Side-chain chemistry at a nanobody interface with a DUF1488 protein

A site that sets a polar strand beside a partly nonpolar helix poses two problems: a binder must cover the hydrocarbon surface and replace the hydrogen bonds that buried polar groups lose to water. The DUF1488 domain-containing protein from Caballeronia presented such a site. All structures and outcomes described here were computed, and none was measured experimentally.

Target sequence: MTFCQIMTSKPEINANISADSASVSFIALSRNNAIQCIITRKALEQCFWVPAGASDARLLKALLDGYERISARAHRKFLAHPASSIRLDVIDFAS

Starting nanobody: QVQLVESGGGSVQAGGSLRLSCAASGNTSRVFTMGWFRQGPGKEREGVASILTVDGSTYYTDSVKGRFTISQDNAKNTIYLQMNSLKPEDTAMYFCAGKEGVSVRDLSPSAFKYWGRGTQVTVSS

Folding the sequences together gives this model.
Amino acid sequence: MTFCQIMTSKPEINANISADSASVSFIALSRNNAIQCIITRKALEQCFWVPAGASDARLLKALLDGYERISARAHRKFLAHPASSIRLDVIDFAS
Amino acid sequence: QVQLVESGGGSVQAGGSLRLSCAASGNTSRVFTMGWFRQGPGKEREGVASILTVDGSTYYTDSVKGRFTISQDNAKNTIYLQMNSLKPEDTAMYFCAGKEGVSVRDLSPSAFKYWGRGTQVTVSS
Repeated sequence: MTFCQIMTSKPEINANISADSASVSFIALSRNNAIQCIITRKALEQCFWVPAGASDARLLKALLDGYERISARAHRKFLAHPASSIRLDVIDFAS
Repeated sequence: QVQLVESGGGSVQAGGSLRLSCAASGNTSRVFTMGWFRQGPGKEREGVASILTVDGSTYYTDSVKGRFTISQDNAKNTIYLQMNSLKPEDTAMYFCAGKEGVSVRDLSPSAFKYWGRGTQVTVSS
């Protein structure tokens, strides 16, 4: 029996930048949950150290680097307010 | 609007090496995953290796692990496939491909949006 054999690794991230570059859609994965999410460019710029007006590649890198924190926030927001898609904006990361 | 051009194919004896190149041009600002595919005679096109351009993460199919290395030069919008210890079963048309998604492990041909014309690799015994 293998009570502690679920080894979490960094999940493969499924993300796409919107056509207007104002947001990034992604799947927030935890062990048995897949939550469709959107994070705004503004949230990445203001809360994840992305310079204003940065390239799409820089935006995507910030999502990938911050994925654990961003996914955790998405999961908490989903539990509080279940929806088919979770939108994360600046307020979701501001103190 | 993205063009992919492969080069470096040719004939080599088993045990030899080849290095393939794929230059990307056009509007590449959203090509976040690039990869190599191959198609042998009478076979379906299969994924070989992929790389995530933003952080260099790579993925390989089991049949090429330890023998092939995918790499990139982002300044030149180019990826490479170093193929070592080549075997006759590696004989195929090799294609460069790109997609806007970031999944290196998804080597389904249908997931890739941009394709080169291919370069032939022939490995003789």

Numbering runs sequentially along each chain and follows no antibody scheme. In the starting binder's CDR1, Arg30 formed a salt bridge with target Asp56 and hydrogen bonds to the backbone of Ile17, Ser18 and Ala19, while Phe32 lay against target Ile17, Asp56, Ala57 and Leu60. Val54 in CDR2 met target Ala57. In CDR3, Val102 covered target Ile13 to Ala15 and Leu60, and Ser103 and Arg105 engaged target Glu12. Each variant was built on and compared with the incumbent, the best design so far.

The first variant combined Arg30 to Tyr with Val54 to Trp and scored far below the starting design. The binder could no longer be placed with confidence. Tyrosine cannot form the salt bridge to target Asp56, and tryptophan may have crowded target Ala57, but their effects were not separated.

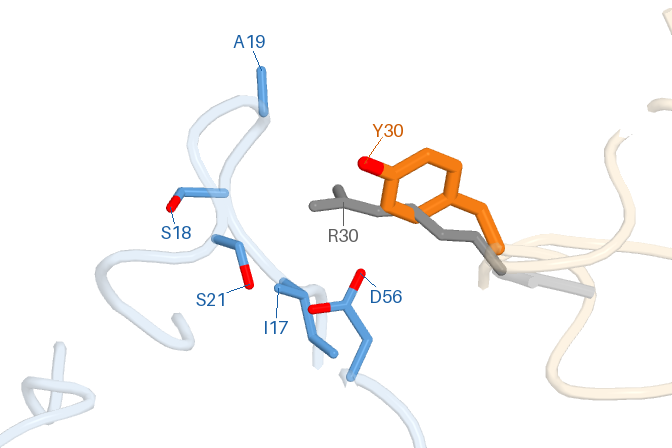
Binder Arg30 to Tyr is overlaid on the earlier pose, with the old side chain gray, the new one orange, and target residues including Ile17 and Asp56 blue. Dashes in these pictures mark polar contacts in a single prediction; only those that persist from model to model count as bonds in the text.

Ser29 to Tyr, in CDR1, was predicted to weaken binding greatly. The serine had only grazed target Asp56, so lost contacts do not explain why no reliable pose emerged. A bulky ring may have disturbed the loop.

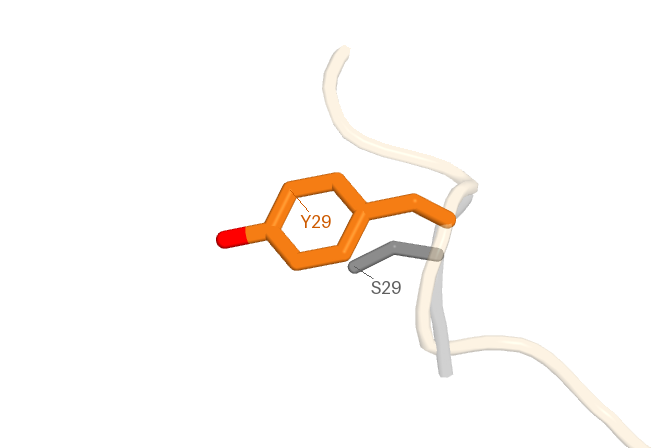
Binder Ser29 to Tyr is shown with no target residue near enough to draw.

Arg30 to Leu was predicted to destabilize the complex severely, and left its geometry uncertain. Leucine might retain the arginine's packing against target Ile17, but its side chain can neither donate hydrogen bonds nor pair with target Asp56. This suggested that the polar end of the arginine mattered.

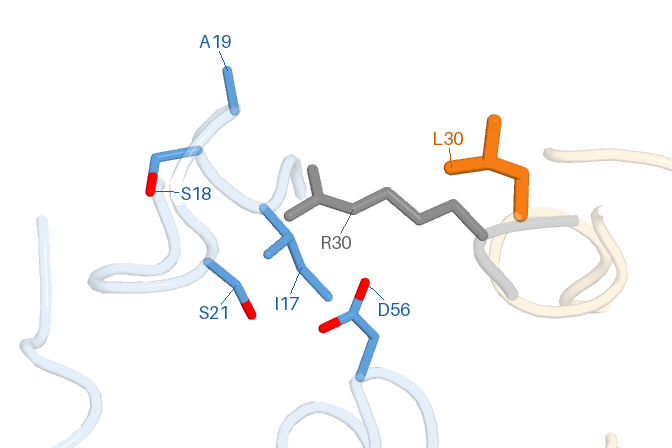
Binder Arg30 to Leu appears beside target Ile17, Ser18, Ala19 and Asp56.

Phe32 to Leu also scored far below the incumbent, with no dependable pose. The ring had spanned the target's strand at Ile17 and its helix at Asp56, Ala57 and Leu60. Leucine, although hydrophobic, probably lacked the broad face needed there.

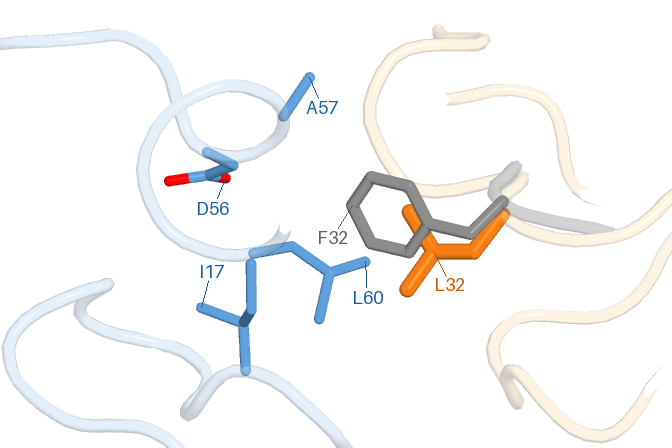
Binder Phe32 to Leu is overlaid on the earlier pose near target Ile17, Asp56, Ala57 and Leu60.

In CDR3, Glu100 to Tyr was predicted to weaken binding. The glutamate had made only marginal contact with target Ala15 and Asn16, and the variant's placement was uncertain, so the contacts left this result unexplained.

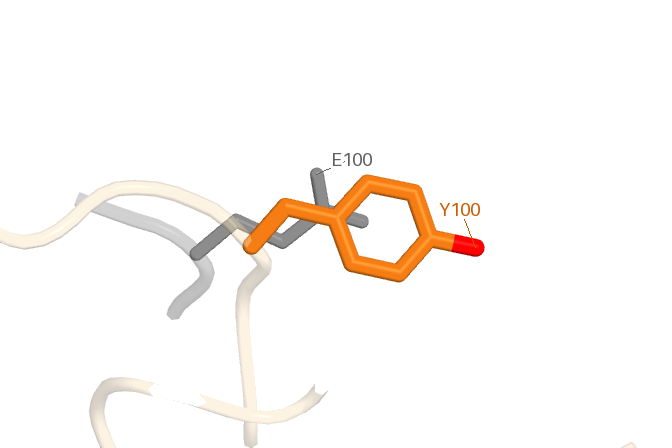
Binder Glu100 to Tyr is shown without target residues, none being close enough.

Asp106 to Lys, also in CDR3, scored above the starting design and became the incumbent. The aspartate had skimmed target Glu12, whereas the lysine skimmed Asn14. Elsewhere, binder Asp55 gained contact with target Leu64, and binder Arg30 lost its hold on target Ile17. Removing a negative charge near the target's glutamate may have relieved repulsion, although no new salt bridge appeared.

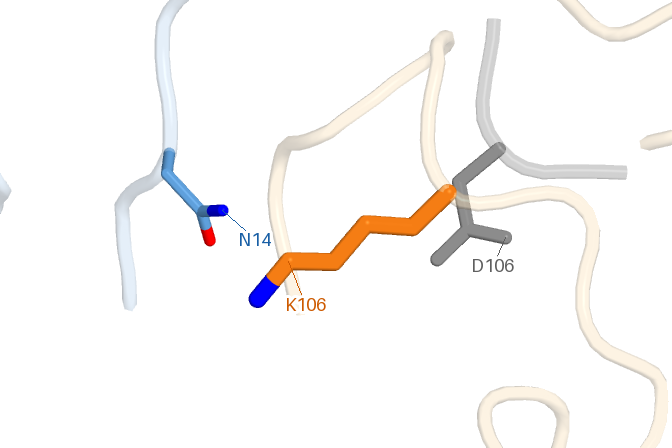
Binder Asp106 to Lys appears beside target Asn14.

Together, Val54 to Ser and Ser103 to Asn were predicted to destabilize the new complex strongly. In the incumbent, the valine had rested on target Ala57 and the serine on target Asn14; the variant had no trustworthy pose. Loss of nonpolar contact with the helix was a plausible cause, but neither substitution was tested alone.

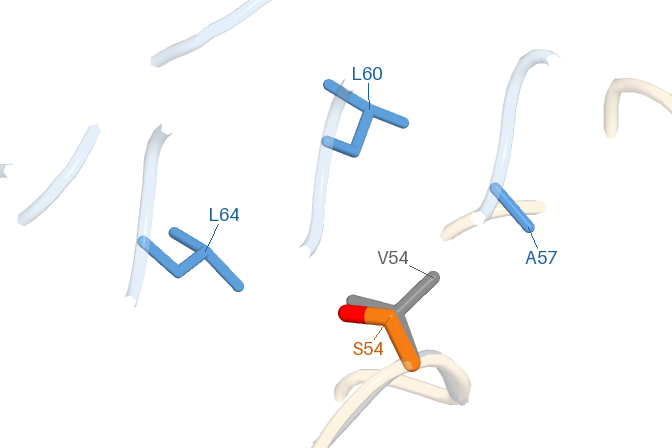
Binder Val54 to Ser is overlaid on the earlier pose near target Ala57, Leu60 and Leu64.

With Phe32 to Ile, predicted binding weakened sharply. The packing against target Asp56, Ala57 and Leu60 gave way to an uncertain arrangement. Like leucine, branched isoleucine seemed a poor stand-in for a flat ring.

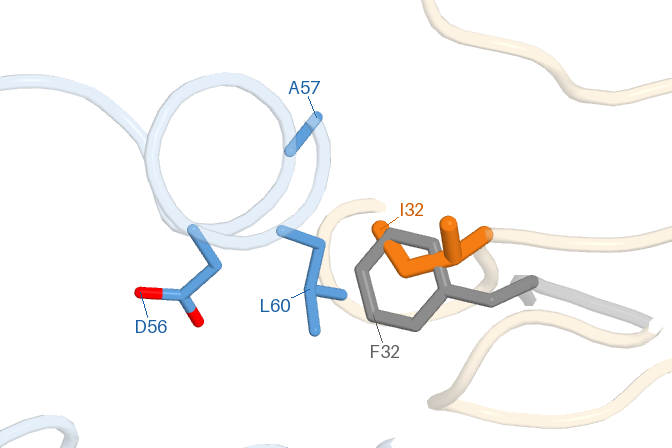
Binder Phe32 to Ile appears with target Asp56, Ala57 and Leu60.

Val102 to Tyr scored far below the incumbent. The valine had packed against target Ala15 and Leu60 while its main chain hydrogen-bonded to that of Ala15. Tyrosine was probably too large for this close approach, though no reliable pose was available to confirm it.

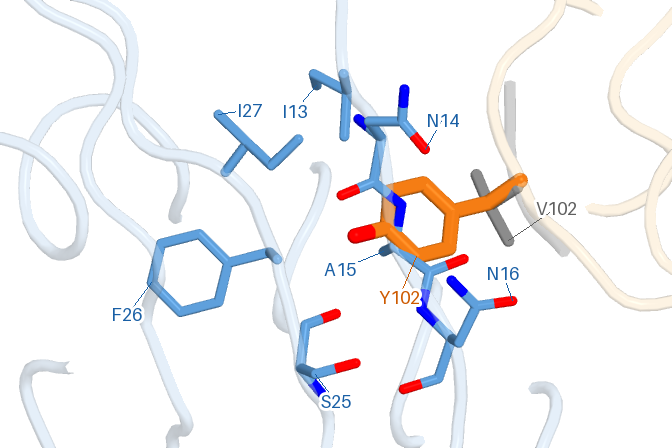
Binder Val102 to Tyr is overlaid on the earlier pose among target Ile13 to Asn16 and Ser25 to Ile27.

Pairing Phe32 to Leu with Arg105 to Ile was predicted to weaken binding greatly. The original residues had contacted the target's helix and Glu12, respectively, and the variant could not be positioned reliably. The leucine had already been damaging alone in the starting design, so it may have sufficed here.

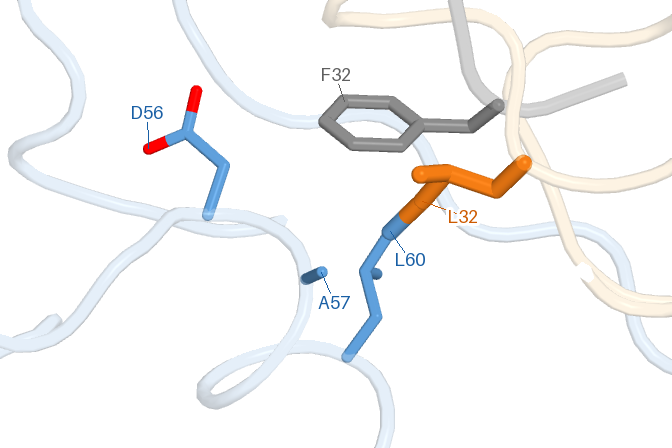
Binder Phe32 to Leu appears with target Asp56, Ala57 and Leu60.

Phe32 to His brought a large predicted destabilization and no well-defined complex. Histidine retained a flat ring, but a smaller and more polar one, presumably less suited to covering target Ala57 and Leu60.

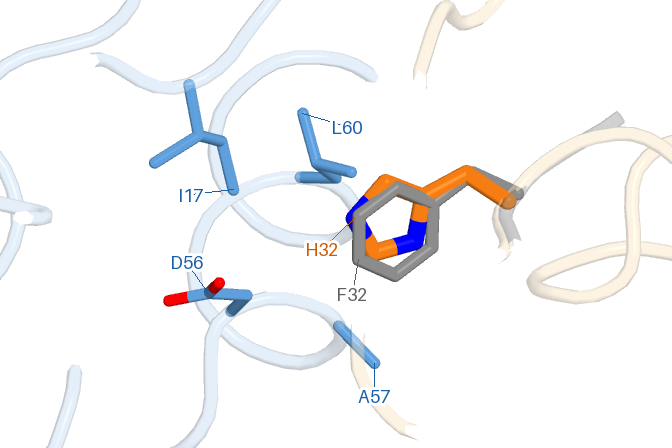
Binder Phe32 to His is shown near target Ile17, Asp56, Ala57 and Leu60.

Arg30 to Phe scored far below the incumbent, and its binding mode was unresolved. A phenyl ring offers neither a charge for target Asp56 nor donors for the backbone of target Ser18 and Ala19, a deficit it shares with leucine.

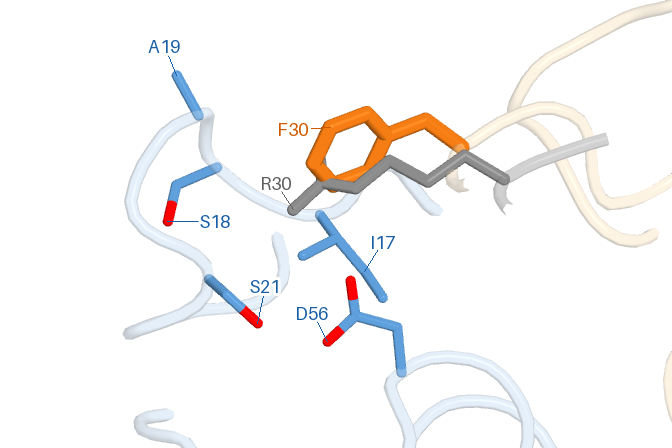
Binder Arg30 to Phe appears beside target Ile17, Ser18, Ala19 and Asp56.

Arg105 to Val was predicted to weaken binding substantially. The arginine had lain against target Glu12, whereas the valine met Lys10. Binder Lys99 gained a hydrogen bond to target Asn14, and binder Val104 reached target Ile13. However, binder Asp55 left target Leu64, and binder Ser57 lost a hydrogen bond to target Lys10. The gains apparently did not repay these losses and the removal of a positive charge beside the glutamate.

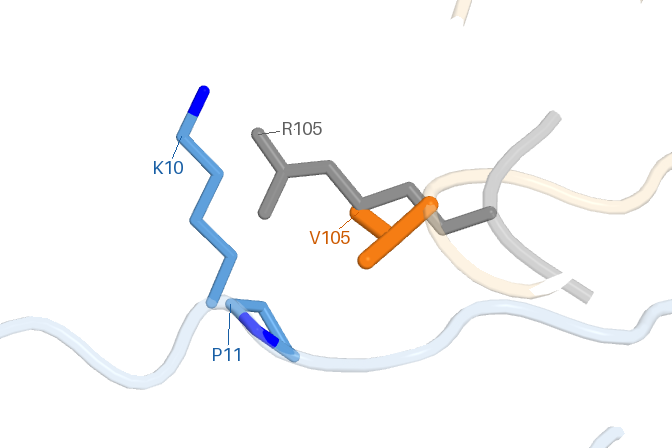
Binder Arg105 to Val is shown near target Lys10 and Pro11, with the old binder overlaid on the new pose.

In CDR2, Leu52 to Phe scored below the incumbent. The leucine had scarcely reached target Leu64, and the ring packed against both Leu60 and Leu64. Yet binder Arg30 and Ser57 lost hydrogen bonds to target Ala19 and Lys10, respectively, and binder Asp55 parted from target Leu64. The added bulk may have bought local packing by displacing other contacts.

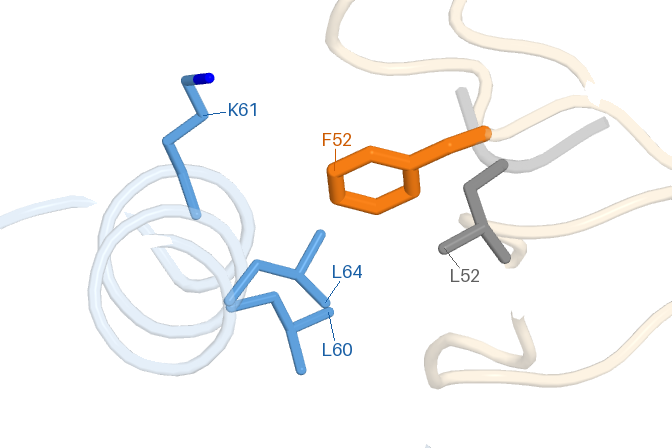
Binder Leu52 to Phe appears with target Leu60, Lys61 and Leu64.

Val102 to Ala with Ser103 to Asn was predicted to stabilize the complex, and both were carried forward. The alanine preserved the main-chain hydrogen bond to target Ala15 and the packing against Ala15 and Leu60, while the asparagine added a hydrogen bond to target Asn14. Binder Arg30 regained target Ile17 but lost its bond to Ala19, and binder Val54 reached target Leu60. A smaller residue beside a longer polar one may have fitted the strand better, although neither could be credited alone.

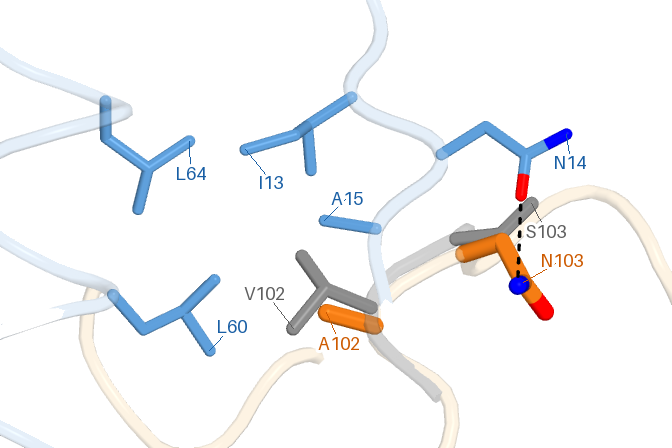
Binder Val102 to Ala and Ser103 to Asn appear with target Ile13, Asn14, Ala15, Leu60 and Leu64.

Gly101 to Asn was predicted to strengthen binding greatly and gave the next incumbent. Glycine had only brushed target Ala15 and Asn16. Asparagine hydrogen-bonded to target Asn14, Asn16 and the backbone of Ala15, and packed against Asn16. Binder Asn103 gave up its bond to target Asn14, while binder Arg30 recovered its bond to target Ala19. An amide both donates and accepts hydrogen bonds, which probably suited this amide-rich strand.

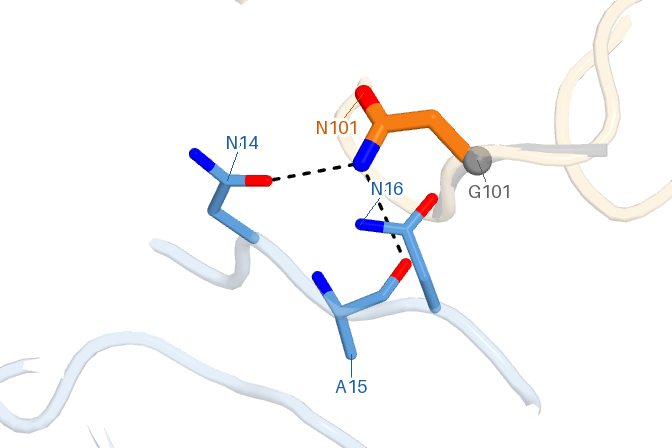
Binder Gly101 to Asn appears beside target Asn14, Ala15 and Asn16.

Arg30 to Gln scored far below this incumbent and yielded no credible pose. The arginine had linked the target backbone at Ile17, Ser18 and Ala19 to Asp56. Glutamine can donate hydrogen bonds but is shorter and neutral, so polarity alone appeared insufficient.

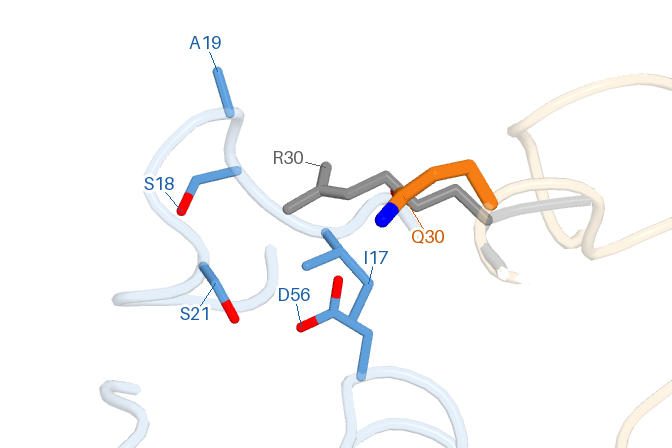
Binder Arg30 to Gln is overlaid on the earlier pose near target Ile17, Ser18, Ala19 and Asp56.

The best design overall carried Gly101 to Asn, Val102 to Ala, Ser103 to Asn and Asp106 to Lys, all in CDR3. It scored far above the start, with a confidently predicted interface.

Final nanobody: QVQLVESGGGSVQAGGSLRLSCAASGNTSRVFTMGWFRQGPGKEREGVASILTVDGSTYYTDSVKGRFTISQDNAKNTIYLQMNSLKPEDTAMYFCAGKENANVRKLSPSAFKYWGRGTQVTVSS

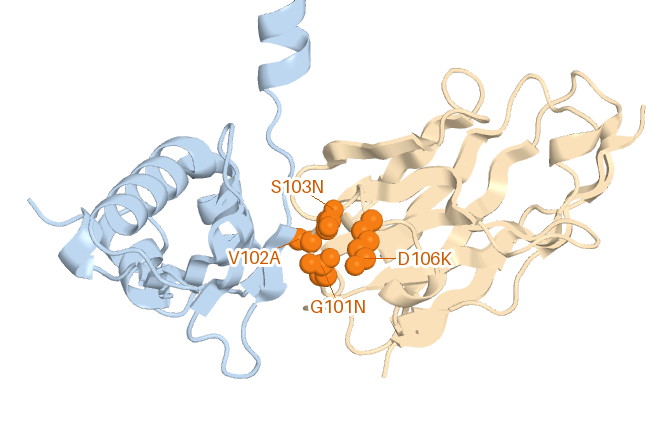
The final complex is shown with the target pale blue, the binder pale orange and the substituted side chains as orange spheres.

The predictions favored a binder anchored by Arg30, whose long, charged side chain joined the target's backbone to Asp56, and by Phe32, whose nonpolar ring lay between strand and helix. Along the target's Asn14 to Asn16, they favored an amide at binder position 101 and, as a pair, a small residue at 102 with an amide at 103. Near target Glu12, they preferred arginine to valine at binder position 105 and lysine to aspartate at 106. Modest aliphatic residues at binder positions 52 and 54 covered the helix. The predictions disfavored every replacement tried for Arg30 or Phe32, as well as aromatic bulk at binder positions 29, 52, 100 and 102.